# Mutations in a minibinder against a Bradyrhizobium DUF86 protein

The target is a DUF86 domain-containing protein from Bradyrhizobium.

Target sequence: MPSDRIDGTLRDILHHIDLAAEFAGTADRQAFAADLRAVYAVTRCLEIISEASRRLPEKLKERHPAIAWRQMAAAGNVYRHNYEDVAAHLVWETVQQALPALRAVVEEEIARLQS

Starting minibinder sequence: SLEATIATFNDTARMVRAYLRELAEVIEAVRANGVPAAEERLRKLGIDPSDSADTIVEKLVDRYEDFKAHFEWFTPSFEAGLAAQ

A model of the two together, with the target as the first chain:
């Protein structure tokens, strides 16, 4: 069922947003970058979020033009190329600066499907 | 604090822009002058200089686009928040 697939995709994104925030914890950027387990866990969450976002319908994305949907979909696993300190700093900022707005959109769209 | 958050964001942005600039410069060097012109820079980036020039450029372009997409994923949200203050 298309709405079941959309609902499942949204909940998958929500789950991984919350996991990414949990794995990043209360650490500052420097502490996060030094904790390779946290870096890899957050990076995998972002990859899952990116992949799931490509499965969302275009009409949903059009309702939320402030979200950088194209950039999110194009964002691969930066660690697949090589480990770099810049990658850890980059994923830290993604969790802090991009995921809260996406979380709000995902919750709004889940609520829309239930009404 | 807000000051610390802005300082951290600006530091990360500076680092990412410098990294993207290095990638773009290495791509240009390989395209214009061949692999030997960029050999040490390629090794620092963890890219095998014994690969073909086409393979090296493909790897560099893929990396550039991945890092750029990640940077552009969060930057508009942060900048919009600052502008709203």
């Amino acid at each position: 069922m298309p709405s079941d697939r959309i609902d499942g995709t949204l909940r998958d994104i929500l789950h991984h947003i919350d996991l990414a925030a949990e794995f990043a914890g209360t650490a500052d950027r420097q502490a996060f970058a030094a904790d390779l387990r946290a870096v890899y866990a957050v990076t995998r969450c972002l990859e899952i979020i990116s992949e799931a976002s490509r499965r969302l319908p275009e009409k949903l994305k059009e309702r939320h033009p402030a979200i950088a949907w194209r950039q999110m979909a194009a964002a691969g696993n930066v660690y697949r190329h090589n480990y770099e300190d810049v990658a850890a700093h980059l994923v830290w900022e993604t969790v802090q600066q991009a995921l809260p707005a996406l979380r709000a959109v995902v919750e709004e769209e889940i609520a829309r499907l239930q009404s | 604090s807000l000051e610390a958050t802005i300082a951290t964001f600006n530091d990360t942005a500076r680092m990412v822009r410098a990294y993207l600039r290095e990638l773009a410069e290495v791509i240009e060097a390989v395209r214009a002058n061949g692999v030997p012109a960029a050999e040490e820079r390629l090794r620092k980036l963890g890219i095998d200089p014994s690969d073909s020039a086409d393979t090296i450029v493909e790897k560099l372009v893929d990396r550039y686009e991945d890092f750029k997409a990640h940077f552009e994923w969060f930057t508009p949200s942060f900048e919009a928040g600052l502008a709203a203050q």

All structures and outcomes described here are computed predictions, and none has been tested experimentally.

Trial 1. With D66P, in binder helix 3, the modelled interaction gets stronger. The aspartate forms a salt bridge with target R80, hydrogen-bonds to H81 and rests against V78. Proline keeps only the V78 contact, while binder A69 gains one with target Q71 and binder L45 loses a backbone hydrogen bond to target N82. A compact nonpolar residue beside V78 may be worth more than these polar links. D66P enters the working design.

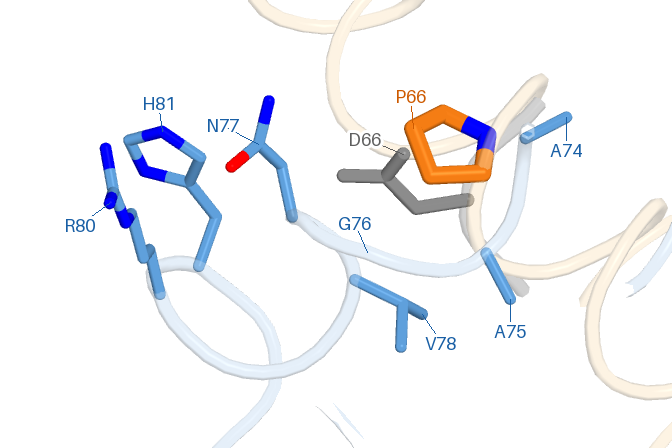
D66P near target V78, R80 and H81, with the old side chain in gray, the new one in orange and target residues in blue. Here and below, any dashes link polar atoms that lie close in one sampled model; the text follows the consensus of the predictions, so the two can differ.

Trial 2. F67L, also in helix 3, is expected to reduce affinity sharply. The phenylalanine ring spans a hydrophobic patch made of target V78, V86, A87 and L90, of which leucine reaches only L90. Nonpolar character alone seems insufficient without the size and shape to cover this patch. F67 stays.

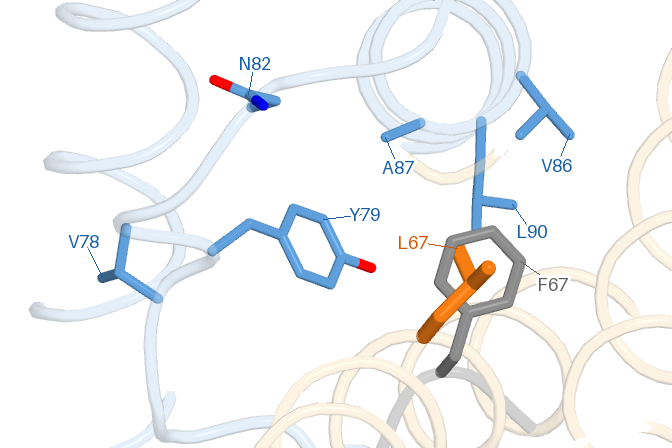
F67L with target V78, V86, A87 and L90.

Trial 3. Y19R, in helix 1, is expected to enhance affinity. The tyrosine lies against target V86, whereas arginine forms a salt bridge with E84 in a target loop. Binder F67 also trades its contact with target V78 for one with E84. The new charge pair is a plausible source of the gain in this background, and Y19R is carried forward.

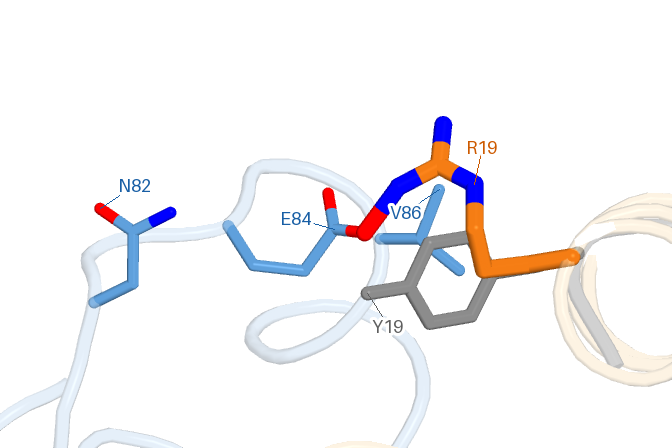
Y19R beside target N82, E84 and V86.

Trial 4. Combining M15V in helix 1 with H70V and E72L in helix 3 makes the modelled interaction much weaker. Beforehand, M15 touches target H89, E72 touches target Q71, and H70 sits among target L46, A75, V78 and L90 while hydrogen-bonding to T94. The mutant cannot be placed reliably on the target, so its contacts are unknown and no single mutation can be blamed. None is kept.

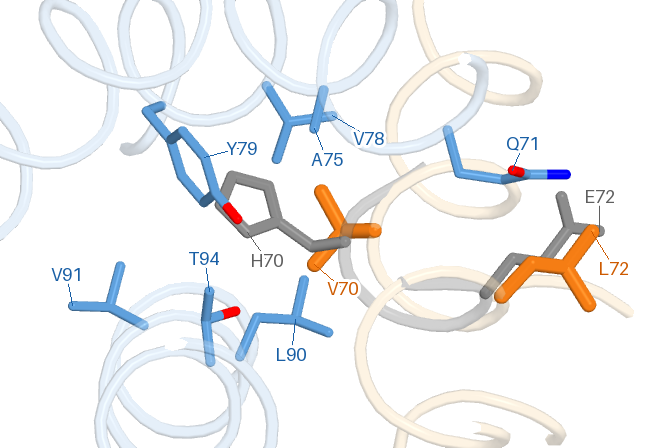
H70V and E72L with target Q71, A75, V78, L90 and T94.

Trial 5. T8E, T12Y and V16Y, all in helix 1, are together expected to hurt badly. In the working design both threonines hydrogen-bond to target R29, T8 through the backbone. T12 also meets target H89 and E93, and V16 meets target L90. No dependable binding arrangement emerges for the mutant. Larger side chains may crowd this close-fitting helix face, and the working design is unchanged.

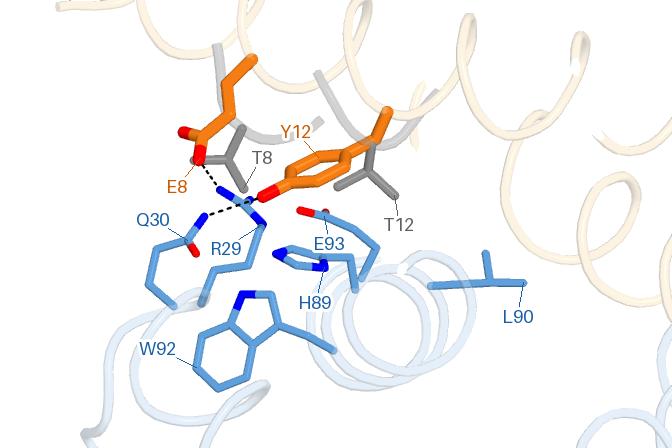
T12Y and T8E near target R29, H89, W92 and E93.

Trial 6. The modelled interaction gets stronger with F74V in helix 3. Valine touches the same target residues as phenylalanine: L90, E93 and T94. Around it, binder P66, F71 and W73 gain contacts with target N77, L90 and Q71, respectively, while a few others lapse, including that of binder H70 with target V78. The smaller side chain may let the helix settle more favorably. F74V joins the working design.

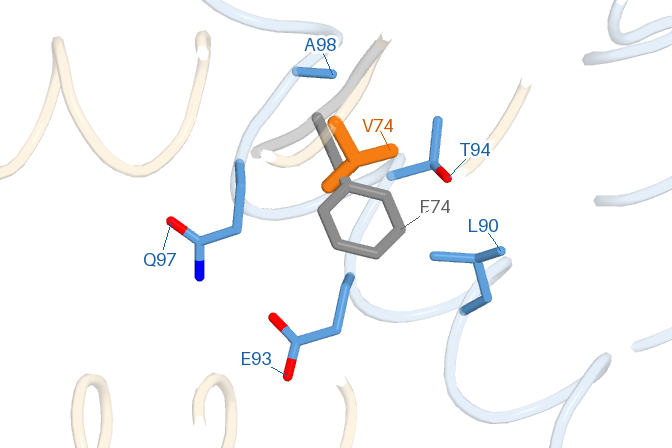
F74V against target L90, E93 and T94.

Trial 7. F9Y in helix 1, with P66K and V74Y in helix 3, is expected to reduce affinity greatly. Position 9 nearly loses contact with target E93, and lysine only grazes target N77 and V78, where proline sat. Y74 extends to target Q97 and A98, but binder T12 and H70 lose their respective hydrogen bonds to target E93 and T94. Renewed bulk at position 74 would fit trial 6 as a cause, although it is not isolated here. The set is discarded.

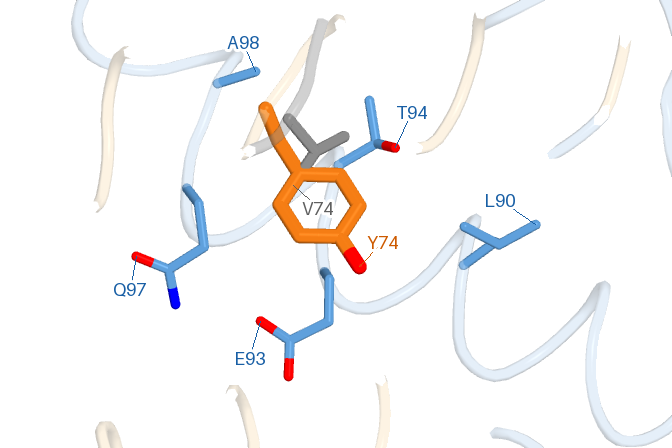
V74Y with target L90, E93, T94, Q97 and A98.

Trial 8. M15E, in helix 1, leaves predicted affinity about the same. Methionine lies against target V86 and H89, while glutamate keeps the V86 contact and hydrogen-bonds to H89. The polar bond appears to make up for the lost packing without adding more. The working design retains M15.

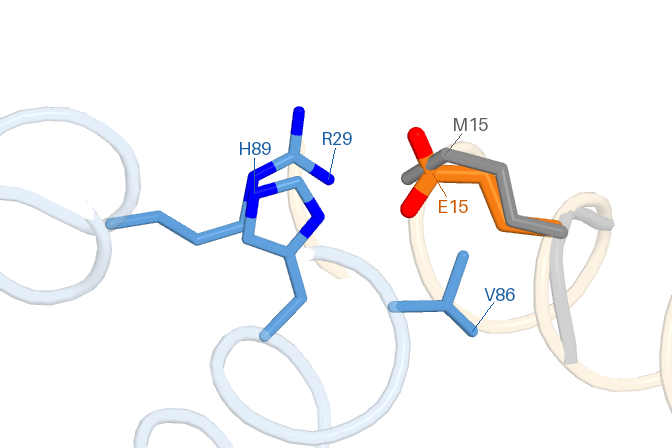
M15E near target R29, V86 and H89.

Trial 9. The modelled interaction gets weaker when V16A in helix 1 is combined with R63M and F67W in helix 3. Valine contacts target V86 and L90, whereas alanine only brushes V86. M63 still meets target H81, and W67 covers the same hydrophobic patch as phenylalanine. Lost packing at position 16 is the most visible change, but a poorer fit of the larger ring could also contribute. These mutations are dropped.

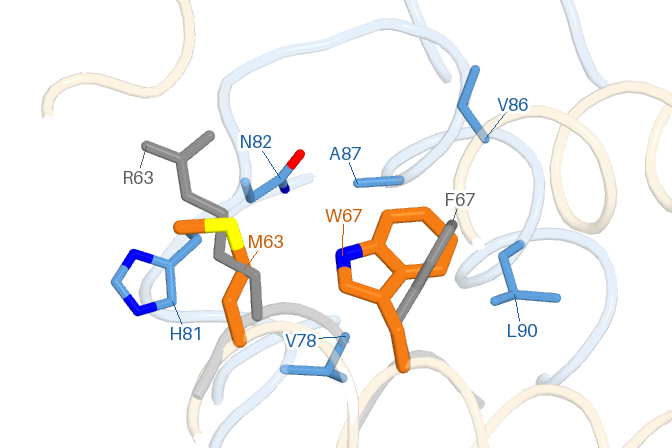
F67W and R63M with target V78, H81, V86, A87 and L90.

Trial 10. T12N, in helix 1, is expected to hurt severely. Like threonine, asparagine hydrogen-bonds to target R29 and E93 and lies against H89, so its own contacts do not explain the result. Elsewhere, binder V16 loses target L90 and binder P66 loses target N77, which suggests that the shape of threonine helps to seat the binder. T12 is retained.

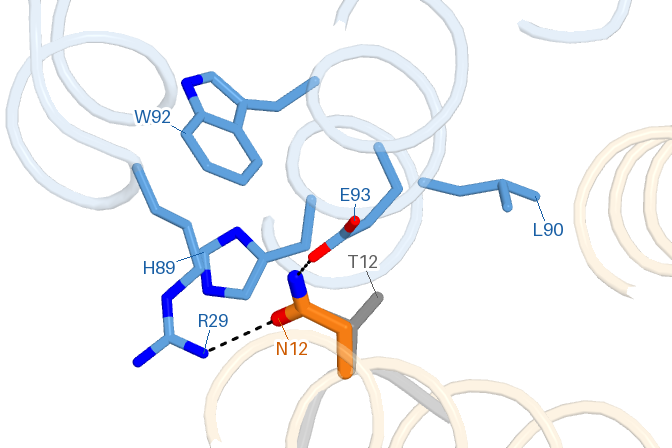
T12N among target R29, H89 and E93.

Trial 11. M15E and R19Y in helix 1, together with P76A in helix 3, are expected to enhance affinity. E15 replaces the packing of methionine on target V86 and H89 with a hydrogen bond to H89. Y19 gives up the salt bridge to target E84 and returns to V86. Proline 76 has no stable contact with the target, and alanine only skims target A68. Because M15E was neutral alone and R19Y reverses an earlier gain, removing a helix-disrupting proline is a plausible explanation, though P76A is not tested alone. All three enter the working design.

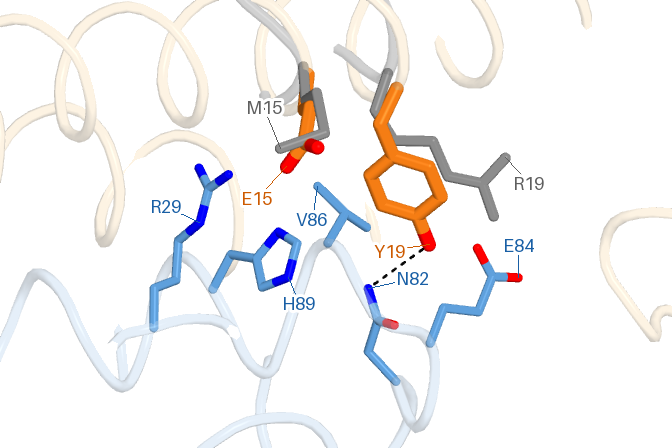
M15E and R19Y with target E84, V86 and H89.

Trial 12. With H70L in helix 3, the modelled interaction is essentially unchanged. Histidine nestles among target A75, V78, Y79 and L90 and hydrogen-bonds to Y79 and T94. Leucine cannot form those bonds but fills much the same space, touching A75, V78, L90 and T94. Nonpolar packing can apparently stand in for them. H70 stays.

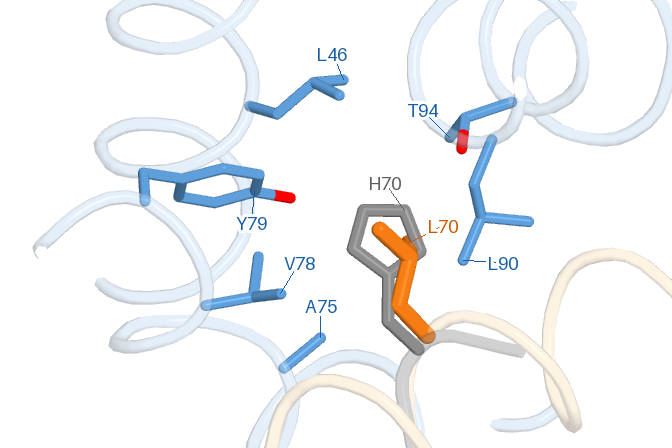
H70L among target A75, V78, Y79, L90 and T94.

Trial 13. H70Q is expected neither to help nor to hurt appreciably. Glutamine preserves the contacts with target A75, V78 and L90 and the hydrogen bond to T94, but loses Y79. Taken with H70L, this suggests that the site accepts medium-sized side chains of differing polarity and that the bond to Y79 is dispensable. The working design keeps histidine.

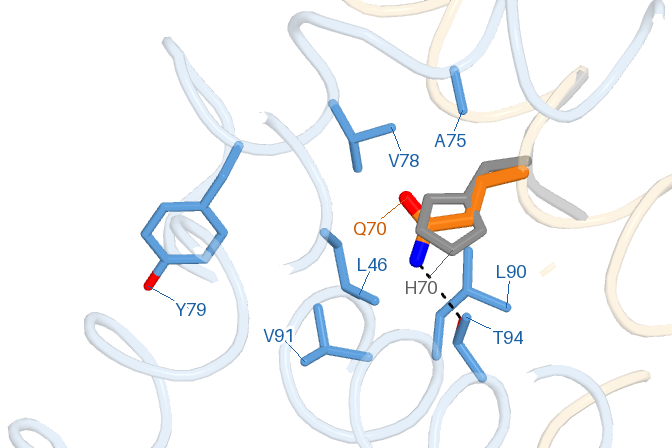
H70Q with target A75, V78, Y79, L90 and T94.

Trial 14. T12Y on its own makes the modelled interaction much weaker. The ring lies against target H89, L90 and E93, but the hydrogen bonds of threonine to R29 and E93 are gone. Binder T8 also loses target R29 and W92, and binder F9 loses target E93, as if the bulky ring pushed this part of helix 1 away. Since asparagine keeps the bonds and also fares poorly, a precise fit probably matters here. T12Y is not adopted.

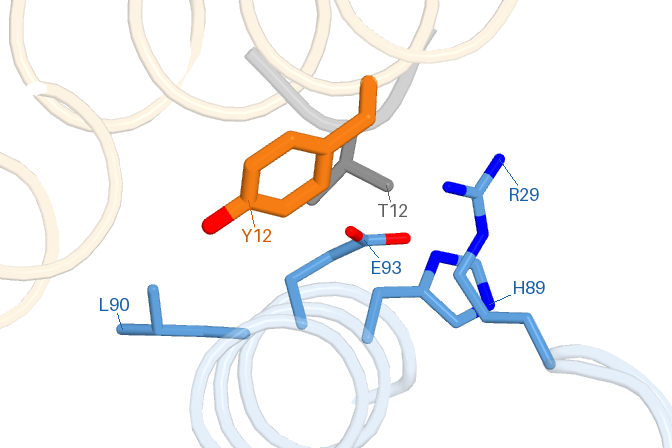
T12Y beside target R29, H89, L90 and E93.

Trial 15. F9E in helix 1, with F67Y and S77F in helix 3, is expected to reduce affinity substantially. E9 loses the contact that phenylalanine made with target E93, perhaps through repulsion between like charges. Y67 keeps target V78 and A87 but loses V86 and L90, and its hydroxyl may suit that nonpolar patch poorly. Position 77 shifts from target A98 to A101. The contributions cannot be separated, and none of the mutations is kept.

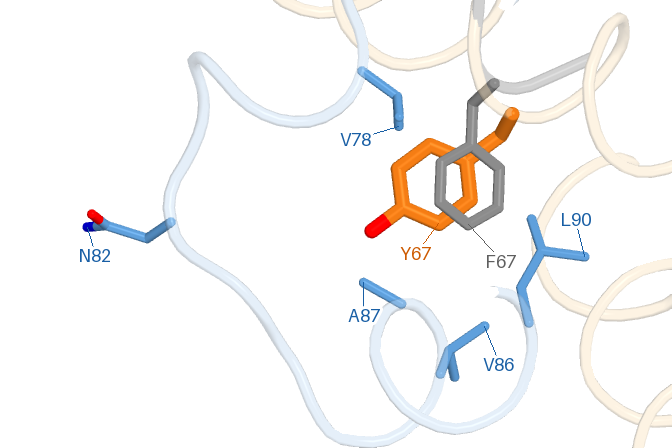
F67Y with target V78, V86, A87 and L90.

Trial 16. Predicted affinity holds roughly steady with Y19L in helix 1. Leucine keeps the contact of tyrosine with target V86 and adds Y83, while binder V16 loses target L90 and binder H70 loses its hydrogen bond to target Y79. An aromatic ring seems unnecessary at this position. Y19 remains in the working design.

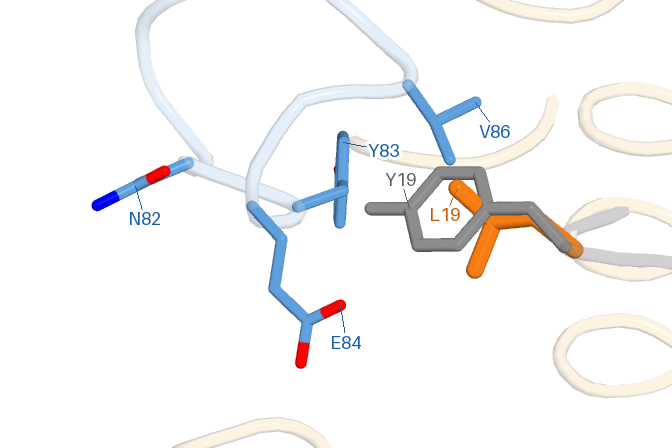
Y19L near target Y83, E84 and V86.

Trial 17. N10R and E15M in helix 1, with P66D in helix 3, are expected to hurt. Position 10 makes no lasting target contact before or after. M15 exchanges the hydrogen bond to target H89 for packing against V86 and H89. D66 touches target N77 as well as V78, without recovering the salt bridge it originally made to R80. A cost from losing the proline would agree with trial 1, but the other mutations may share in it. The set is rejected.

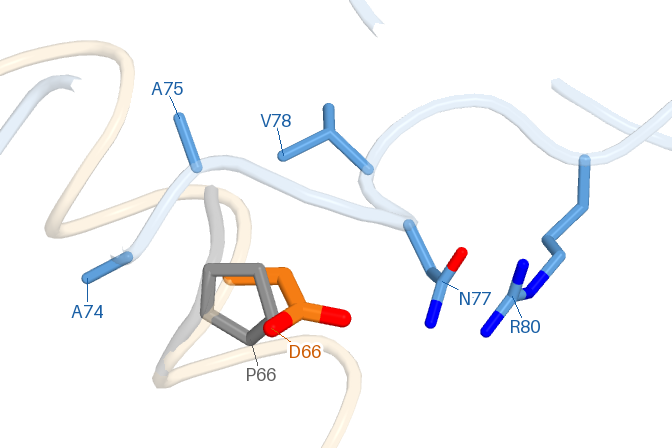
P66D beside target N77, V78 and R80.

Trial 18. The modelled interaction gets weaker with T5E in helix 1 and W73F and V74M in helix 3. Position 5 stays peripheral, its faint contact moving from target Q97 to E93. F73 keeps target Q71, M72, T94 and A98 and adds A75, but no longer reaches L99. M74 has the same partners as valine, and binder H70 loses its hydrogen bond to target Y79. Shorter reach at 73 or extra bulk at 74 could be responsible, though neither is isolated. The working design stands.

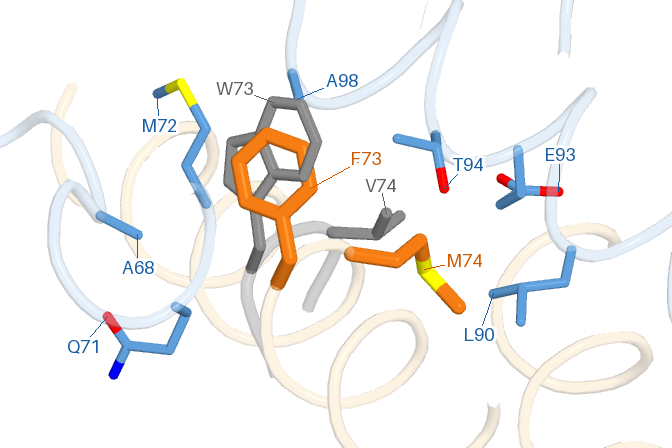
W73F and V74M with target Q71, M72, L90, E93, T94 and A98.

The best design overall is that of trial 11, which differs from the start by M15E, D66P, F74V and P76A. Its modelled interaction is much stronger than that of the starting design, and its interface is predicted with confidence.

Final minibinder sequence: SLEATIATFNDTAREVRAYLRELAEVIEAVRANGVPAAEERLRKLGIDPSDSADTIVEKLVDRYEPFKAHFEWVTASFEAGLAAQ

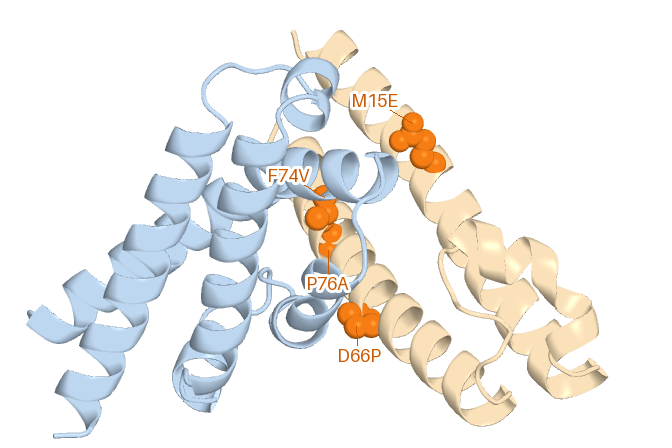
The final complex, with the target in pale blue, the binder in pale orange and the side chains that differ from the start as orange spheres.

The predictions favor a binder that lays helices 1 and 3 over the largely nonpolar surface around target V78, V86 and L90. The clearest requirements are phenylalanine at binder position 67, spanning that patch, and threonine at 12, fitting closely while hydrogen-bonding to target R29 and E93. Compact nonpolar residues are preferred at binder positions 66 (proline) and 74 (valine). Binder F9, V16 and W73 supply further packing and appear worth keeping, and alanine may suit position 76 better than proline, although this evidence comes only from combined mutations.

Other binder positions are more permissive in the models. Position 70 accepts histidine, leucine or glutamine, and 15 accepts methionine or glutamate. Position 19 can either pair with target E84 as arginine or rest on target V86 as tyrosine or leucine. The predictions argue most strongly against asparagine or tyrosine at 12 and leucine at 67, and they also disfavor aromatic bulk at 74 and aspartate at 66.